Biochemist: Our target is the DUF6974 domain-containing protein from Rhodobacterales, and the binder is a 66-residue minibinder.

Target sequence: MDSINAKLVSYTVMDLSTEAELEFFISYWEKYASEYVSLLKTKGLIRWRLNRIWNKEGKFTLSQIYEYRDAEAFKECQALMDEHFEKEEHRKFFSKINVILTTSRAITLLDSDELNLS

Starting binder, the first incumbent: GINLEEFKVKFRERWKVKAKEDGAENITRLEIFFFMKQVANEEGADVTAEEIYKYLDEFIEELKQQ

Predicted structure:
């Protein structure tokens, strides 16, 4: 299996303690996602999504999905993420919430864009 | 609850497990920050966000020297 040269995916589930914290975190991404995603796309991010999980009552959960061109893009984007979140304005925003992150990292085995569809 | 120095000890114990499971090189600065907050909450640590960010900066620098 040629996993090192395959597209990579990071899938993160983000659990917050309250609806107010969830809405605050969503507002962060509404404000900064364009800048953030544009930065990552310079180094091989293919796709980014932020989802609100709707079918878990009593839970305040988002997910983020990052698709990367390859392993090199994944590594270079990590450095850009660190640079972005190091800035004081982002630190101040994140100081106000508690998020439990559960991240899975995967290689893409099948992609509908690469299939022969009738 | 526990104080800042006790928190640092607990965090390093928890970090060894997380770094082994996820691969330390795959964990971003922001992921470490929220993991520190998670550990602080779970251990009942009496620490502020500013104290956590200061420790995060120190911890990241230590990781770069490994």
């Amino acid at each position: 299996m040629d996993s090192i040269n395959a597209k990579l995916v990071s899938y993160t589930v983000m659990d917050l303690s309250t609806e107010a914290e969830l809405e605050f975190f969503i507002s962060y991404w509404e404000k900064y996602a364009s800048e953030y995603v544009s930065l990552l796309k310079t180094k091989g991010l293919i796709r980014w999504r932020l989802n609100r999980i709707w079918n878990k009552e009593g839970k305040f959960t988002l997910s983020q999905i990052y698709e990367y061109r390859d392993a090199e893009a994944f590594k270079e984007c990590q450095a850009l993420m660190d640079e972005h979140f190091e800035k004081e304005e982002h630190r101040k925003f994140f100081s106000k919430i508690n998020v439990i992150l559960t991240t899975s990292r995967a290689i893409t085995l099948l992609d509908s864009d690469e299939l022969n569809l009738s | 609850g526990i104080n800042l120095e006790e928190f640092k000890v607990k965090f390093r114990e928890r970090w060894k497990v997380k770094a082994k499971e996820d691969g330390a090189e795959n964990i971003t600065r922001l992921e470490i920050f929220f993991f520190m907050k998670q550990v602080a909450n779970e251990e009942g640590a009496d620490v502020t966000a500013e104290e956590i960010y200061k420790y995060l900066d120190e911890f990241i620098e230590e990781l770069k020297q490994q």

The structures are predicted, and each verdict on binding comes from a computational model's scoring of those predicted interfaces, not from a measurement. The first edit is E31T, in the binder's helix 2. E31 packs on the target's L101, hydrogen-bonds to its T103 and forms a salt bridge with its R105. Could you give me your best estimate of whether E31T strengthens, weakens or preserves binding to the target?

Structural biologist: Preserves it, by this estimate, so the incumbent stays. T31 still packs on the target's L101 but loses the hydrogen bond and the salt bridge, and the binder's N26 no longer packs on the target's F74. Perhaps the charged contact at the strand adds little net binding, since charged groups must give up water to pair.

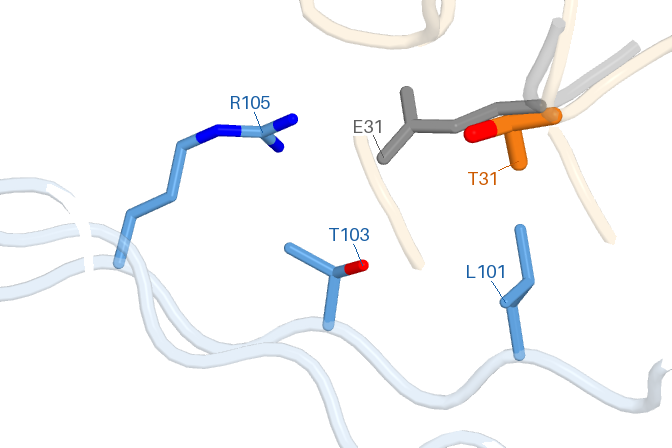
Close-up of E31T, with the old side chain in gray, the new one in orange and the target's L101, T103 and R105 in blue. These views use one predicted model apiece and draw its polar contacts as dashes; some don't hold up in repeat predictions, and the text doesn't count them.

Biochemist: Next is F34Y, also in helix 2. F34 packs on four target residues: F94, I97, V99 and L101. Is F34Y an upgrade over the incumbent for predicted binding?

Structural biologist: No, it's a predicted downgrade, and F34 stays. Y34 keeps all four packing contacts and even gains a hydrogen bond to the backbone of the target's F94. Nearby, the binder's K37 trades its bond to the F94 backbone for one to N98, and E31 stops packing on L101. The likely problem is a polar hydroxyl placed among mostly greasy neighbors.

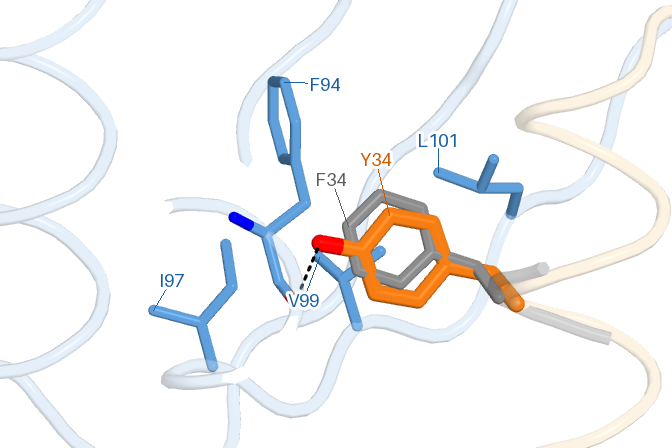
Close-up of F34Y, with the target's F94, I97, V99 and L101.

Biochemist: Now Y53E, in the binder's helix 3. Y53 packs on the target's R91 and its side chain hydrogen-bonds to that residue's backbone. Tell me whether Y53E affects how the binder is predicted to bind the target.

Structural biologist: It doesn't appear to, so the incumbent is unchanged. E53 forms a salt bridge with the target's R91 in place of the tyrosine's contacts. Elsewhere, the binder's F33 gains packing on S95, while A49 loses its packing there and K37 loses its bond to the S95 backbone. A plausible reading is that the new charge pairing roughly makes up for the lost aromatic ring.

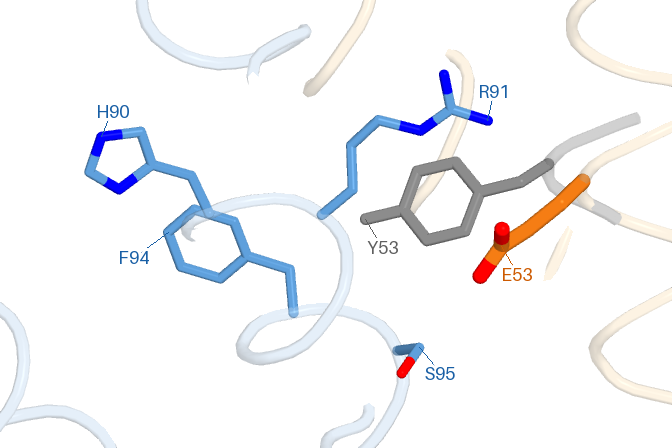
Close-up of Y53E, with the target's H90, R91, F94 and S95.

Biochemist: Back in helix 2, K37H. The K37 side chain hydrogen-bonds to the backbone of three target residues, F94, S95 and I97, where a helix gives way to a loop. What consequence does K37H have for the predicted binding of the binder to the target?

Structural biologist: Binding becomes weaker, by prediction, and K37 stays. H37 makes only glancing contact with the target's I97 and N98, and all three backbone hydrogen bonds are gone. Histidine is shorter than lysine and usually uncharged, so it probably cannot replace that polar reach.

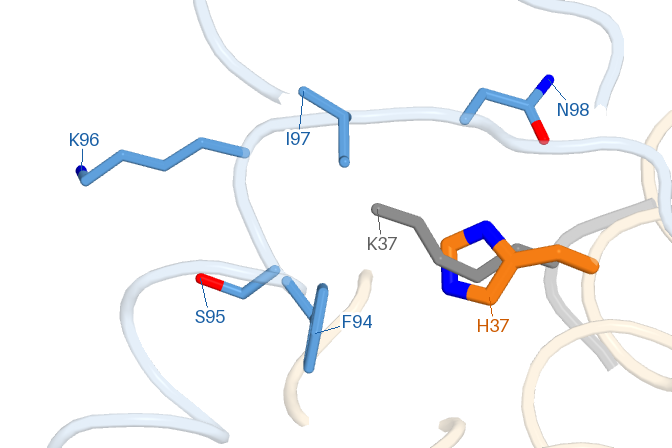
Close-up of K37H, with the target's F94, S95, K96, I97 and N98.

Biochemist: One helical turn further along is N41L. N41 hydrogen-bonds to the target's N98, in the loop. Is predicted binding to the target enhanced by the N41L variant?

Structural biologist: No, it is essentially unaltered in the prediction, and the incumbent stands. L41 has no steady contact with the target, so the hydrogen bond is simply lost. That suggests the bond is worth little here, perhaps because both asparagines can pair with water instead.

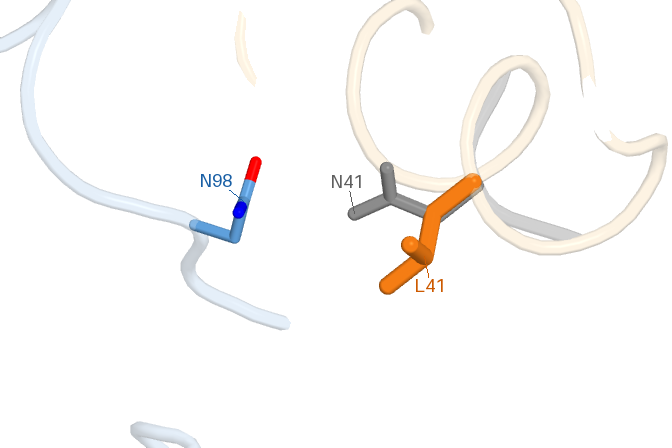
Close-up of N41L, with the target's N98.

Biochemist: Then L30Y, near the start of helix 2. L30 packs on two aromatic residues of a target helix, F85 and F94. How would predicted binding shift if the binder took on L30Y?

Structural biologist: It would probably not shift, so L30 remains. Y30 packs on the same two phenylalanines. An aromatic ring can meet other rings about as well as leucine does, which may be why the exchange comes out even.

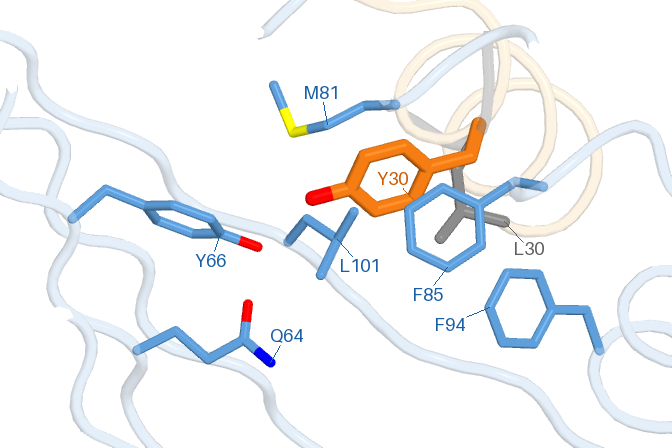
Close-up of L30Y, with the target's Q64, Y66, M81, F85, F94 and L101.

Biochemist: Moving to the loop before helix 2, I27L. I27 has only a marginal contact with the target's Q78. Could you give me your best estimate of whether I27L strengthens, weakens or preserves binding to the target?

Structural biologist: Strengthens, by this estimate, and L27 is carried forward in a new incumbent. Yet L27 touches the target's Q78 as lightly as before. Elsewhere, the binder's K37 adds a hydrogen bond to N98, and D57 now sits near the target's E86, a like-charge pairing that should not help. These contacts don't clearly explain the gain.

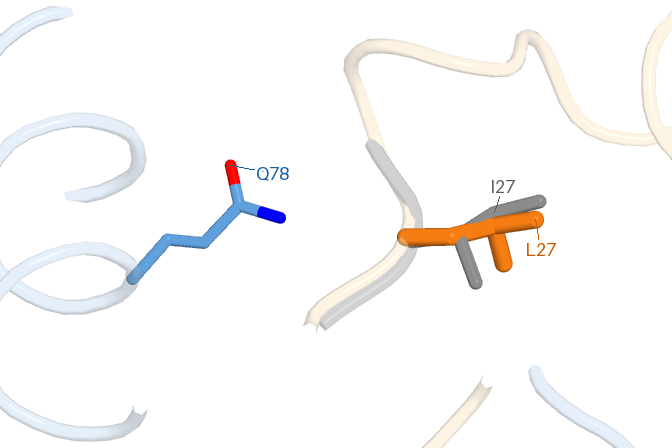
Close-up of I27L, with the target's Q78.

Biochemist: With L27 in place, the next candidate is Y53Q. Y53 still packs on the target's R91 and bonds to its backbone. Is Y53Q an upgrade over the incumbent for predicted binding?

Structural biologist: No, it's a downgrade in the prediction, and Y53 stays. On paper Q53 looks well connected: it keeps both contacts with the target's R91 and adds a hydrogen bond to S95. The binder's N26, however, loses its packing on F74. One inference is that glutamine brings R91 neither an aromatic ring nor a negative charge.

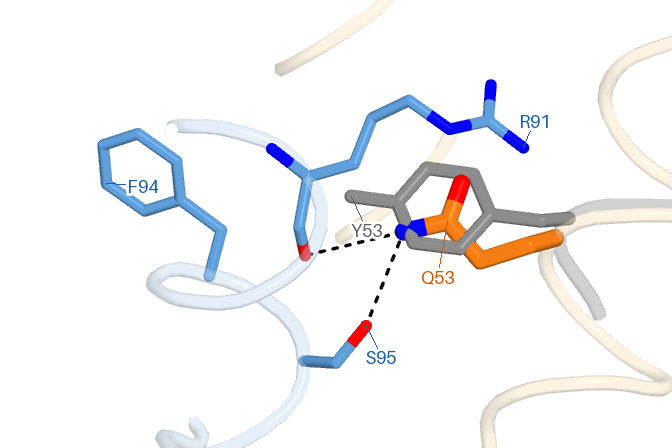
Close-up of Y53Q, with the target's R91, F94 and S95.

Biochemist: Now K37F. In this incumbent, K37 hydrogen-bonds to the backbone of the target's F94, S95 and I97, and also to N98. Tell me whether K37F affects how the binder is predicted to bind the target.

Structural biologist: It seems to: predicted binding weakens, and by a large margin. K37 stays. The model does not settle on a trustworthy placement for F37, so its contacts can't be described. What is certain is that phenylalanine's side chain cannot form the hydrogen bonds lysine made, which probably accounts for much of the loss.

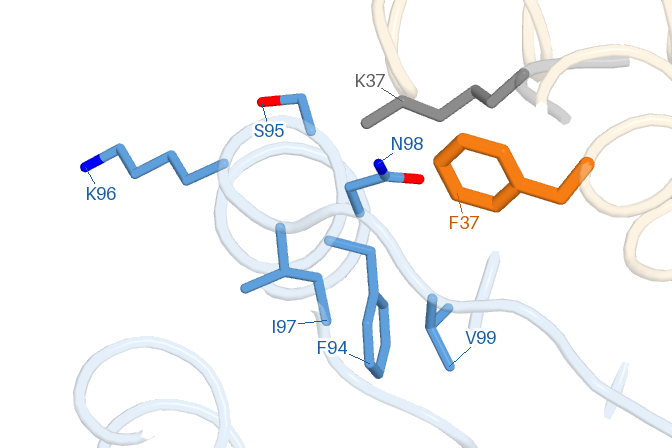
Close-up of K37F, with the target's F94, S95, K96, I97, N98 and V99.

Biochemist: Position 34 again, this time F34W. F34 packs on the target's F94, I97, V99 and L101. What consequence does F34W have for the predicted binding of the binder to the target?

Structural biologist: Binding becomes weaker, by prediction, so F34 is retained. W34 still packs on the target's F94, I97 and V99 but no longer on L101. Tryptophan's larger side chain may simply fit this space less well.

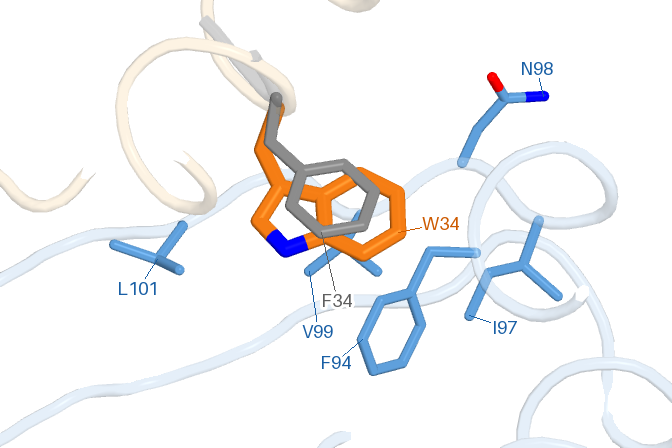
Close-up of F34W, with the target's F94, I97, N98, V99 and L101.

Biochemist: And L27M, in the loop, where L27 just grazes the target's Q78. Is predicted binding to the target enhanced by the L27M variant?

Structural biologist: No, it is essentially unaltered by this estimate, and L27 stays. M27 makes the same faint contact, though the neighboring T28 of the binder stops packing on Q78. Leucine and methionine are similar in size and both apolar, which fits the even result.

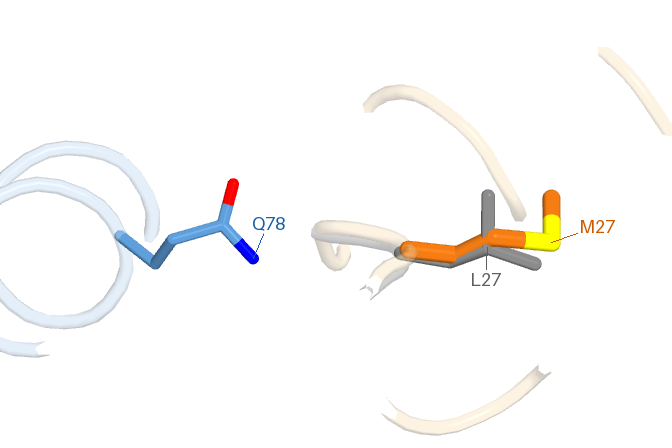
Close-up of L27M, with the target's Q78.

Biochemist: At the start of helix 2 there is R29H. R29 packs on the target's E86 and forms a salt bridge with it, but it also lies near R91, another positive charge. Its backbone hydrogen-bonds to D82. How would predicted binding shift if the binder took on R29H?

Structural biologist: It would probably strengthen, and H29 joins L27 in the new incumbent. H29 keeps the backbone bond to the target's D82, then adds a side-chain hydrogen bond to it and packs on it. The salt bridge with E86 is lost, as are T28's packing on Q78 and K37's bond to N98. Relief from the like charge at R91, together with the new D82 contact, may outweigh those losses.

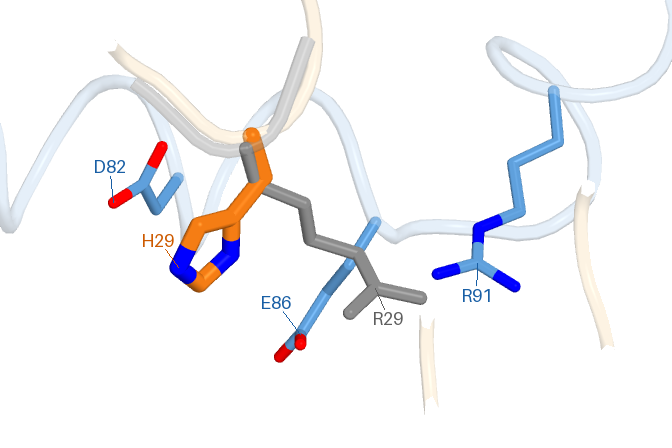
Close-up of R29H, with the target's D82, E86 and R91.

Biochemist: Now E31Y. In this incumbent, E31 packs on the target's L101 and hydrogen-bonds to T103. Could you give me your best estimate of whether E31Y strengthens, weakens or preserves binding to the target?

Structural biologist: Preserves it, by this estimate, and E31 stays. Y31 packs on both the target's L101 and T103 but gives up the hydrogen bond. Added aromatic surface probably offsets the lost polar contact.

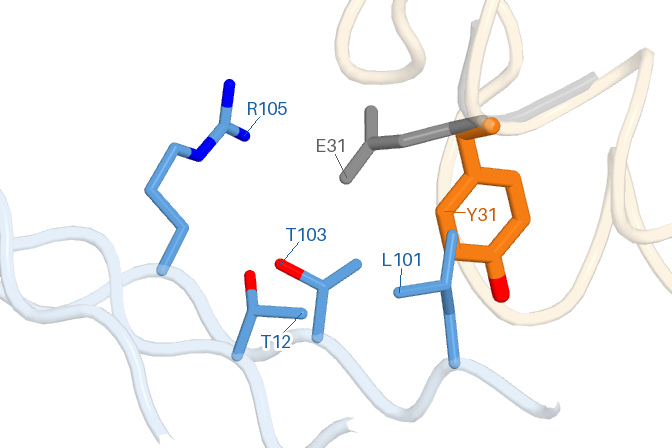
Close-up of E31Y, with the target's T12, L101, T103 and R105.

Biochemist: In helix 3, A49L. A49 is a small residue packing on the target's S95. Is A49L an upgrade over the incumbent for predicted binding?

Structural biologist: No, it's a downgrade, and the predicted loss is large. A49 stays. L49 still packs on the target's S95, so the contacts alone don't explain the result. Crowding by the bulkier side chain is a reasonable guess.

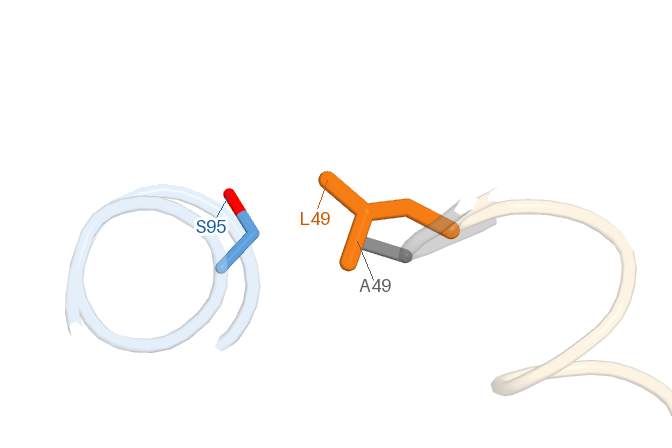
Close-up of A49L, with the target's S95.

Biochemist: Then Q38A, in helix 2. Q38 packs on the target's I100, in a strand. Tell me whether Q38A affects how the binder is predicted to bind the target.

Structural biologist: It doesn't appear to, so Q38 remains. A38 only brushes the target's I100. Glutamine's polar side chain probably gains little against an apolar isoleucine, so trimming it costs little.

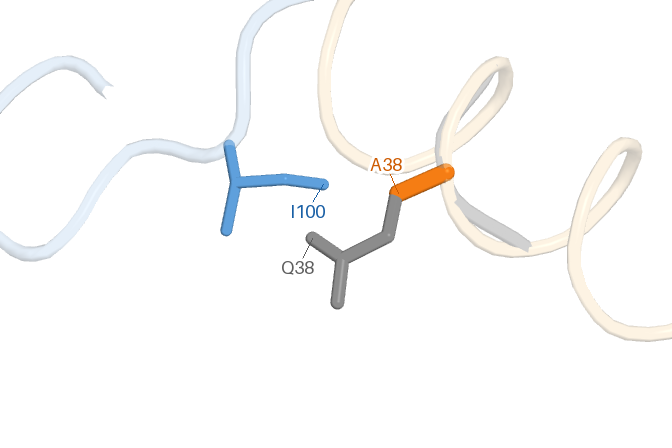
Close-up of Q38A, with the target's I100.

Biochemist: And F34M, with F34 still packing on the target's F94, I97, V99 and L101. What consequence does F34M have for the predicted binding of the binder to the target?

Structural biologist: None; predicted binding is unchanged, and the incumbent keeps F34. M34 holds all four packing contacts and adds N98. Around it, the binder's K37 gains a hydrogen bond to N98 while N41 loses its own, and E31 stops packing on L101. Methionine is apolar and flexible, which may let it fill the same space.

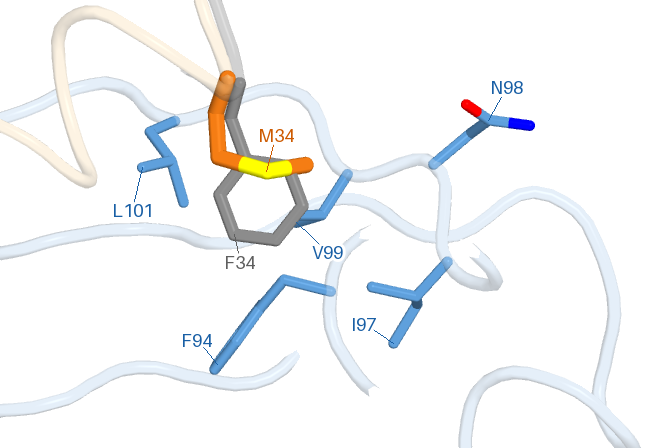
Close-up of F34M, with the target's F94, I97, N98, V99 and L101.

Biochemist: Which design stands at the end, and how does it compare with the start?

Structural biologist: The overall best is the incumbent carrying I27L and R29H, predicted to bind far better than the starting design. Whether it binds in reality is unknown.

Final binder: GINLEEFKVKFRERWKVKAKEDGAENLTHLEIFFFMKQVANEEGADVTAEEIYKYLDEFIEELKQQ

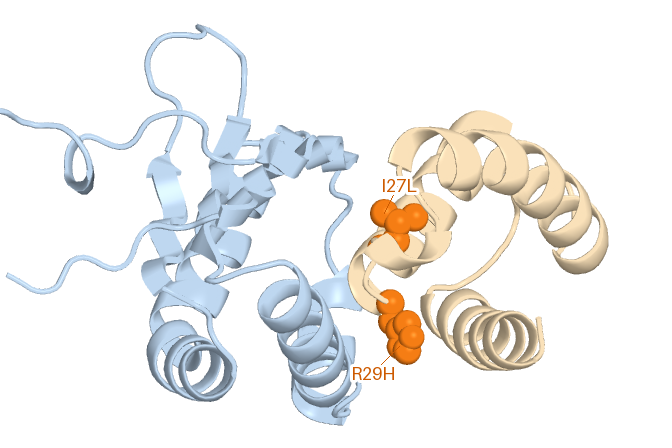
The whole final complex, with the target in pale blue, the binder in pale orange and the side chains that differ from the start as orange spheres.

Biochemist: So what does this target want from a binder?

Structural biologist: The predictions favor an apolar helix 2 face with one well-placed lysine. Position 34 sits against the target's F94, I97, V99 and L101 and favors phenylalanine or methionine; avoid tyrosine's hydroxyl and tryptophan's bulk. Position 30, against F85 and F94, accepts leucine or tyrosine. Position 37 should stay lysine, to hydrogen-bond with the backbone around F94 to I97; both replacements are predicted to hurt.

At position 29, near the target's D82 and R91, histidine is favored over arginine. Position 27 favors leucine or methionine over isoleucine, for reasons the contacts leave open. Position 49, beside S95, should stay small, though only leucine was tried there. Facing R91, position 53 does equally well with tyrosine or glutamate, while glutamine is predicted to be worse, albeit tested in a later incumbent than glutamate was.

Positions 31, 38 and 41 look forgiving: each tolerates the loss of a polar side chain, so they are poor places to expect large gains from hydrogen bonds alone. The binder's D57, which forms a salt bridge with R91, and N26, whose backbone bonds to Q78 and R105, also belong to the predicted interface, but neither was varied, so their importance remains untested.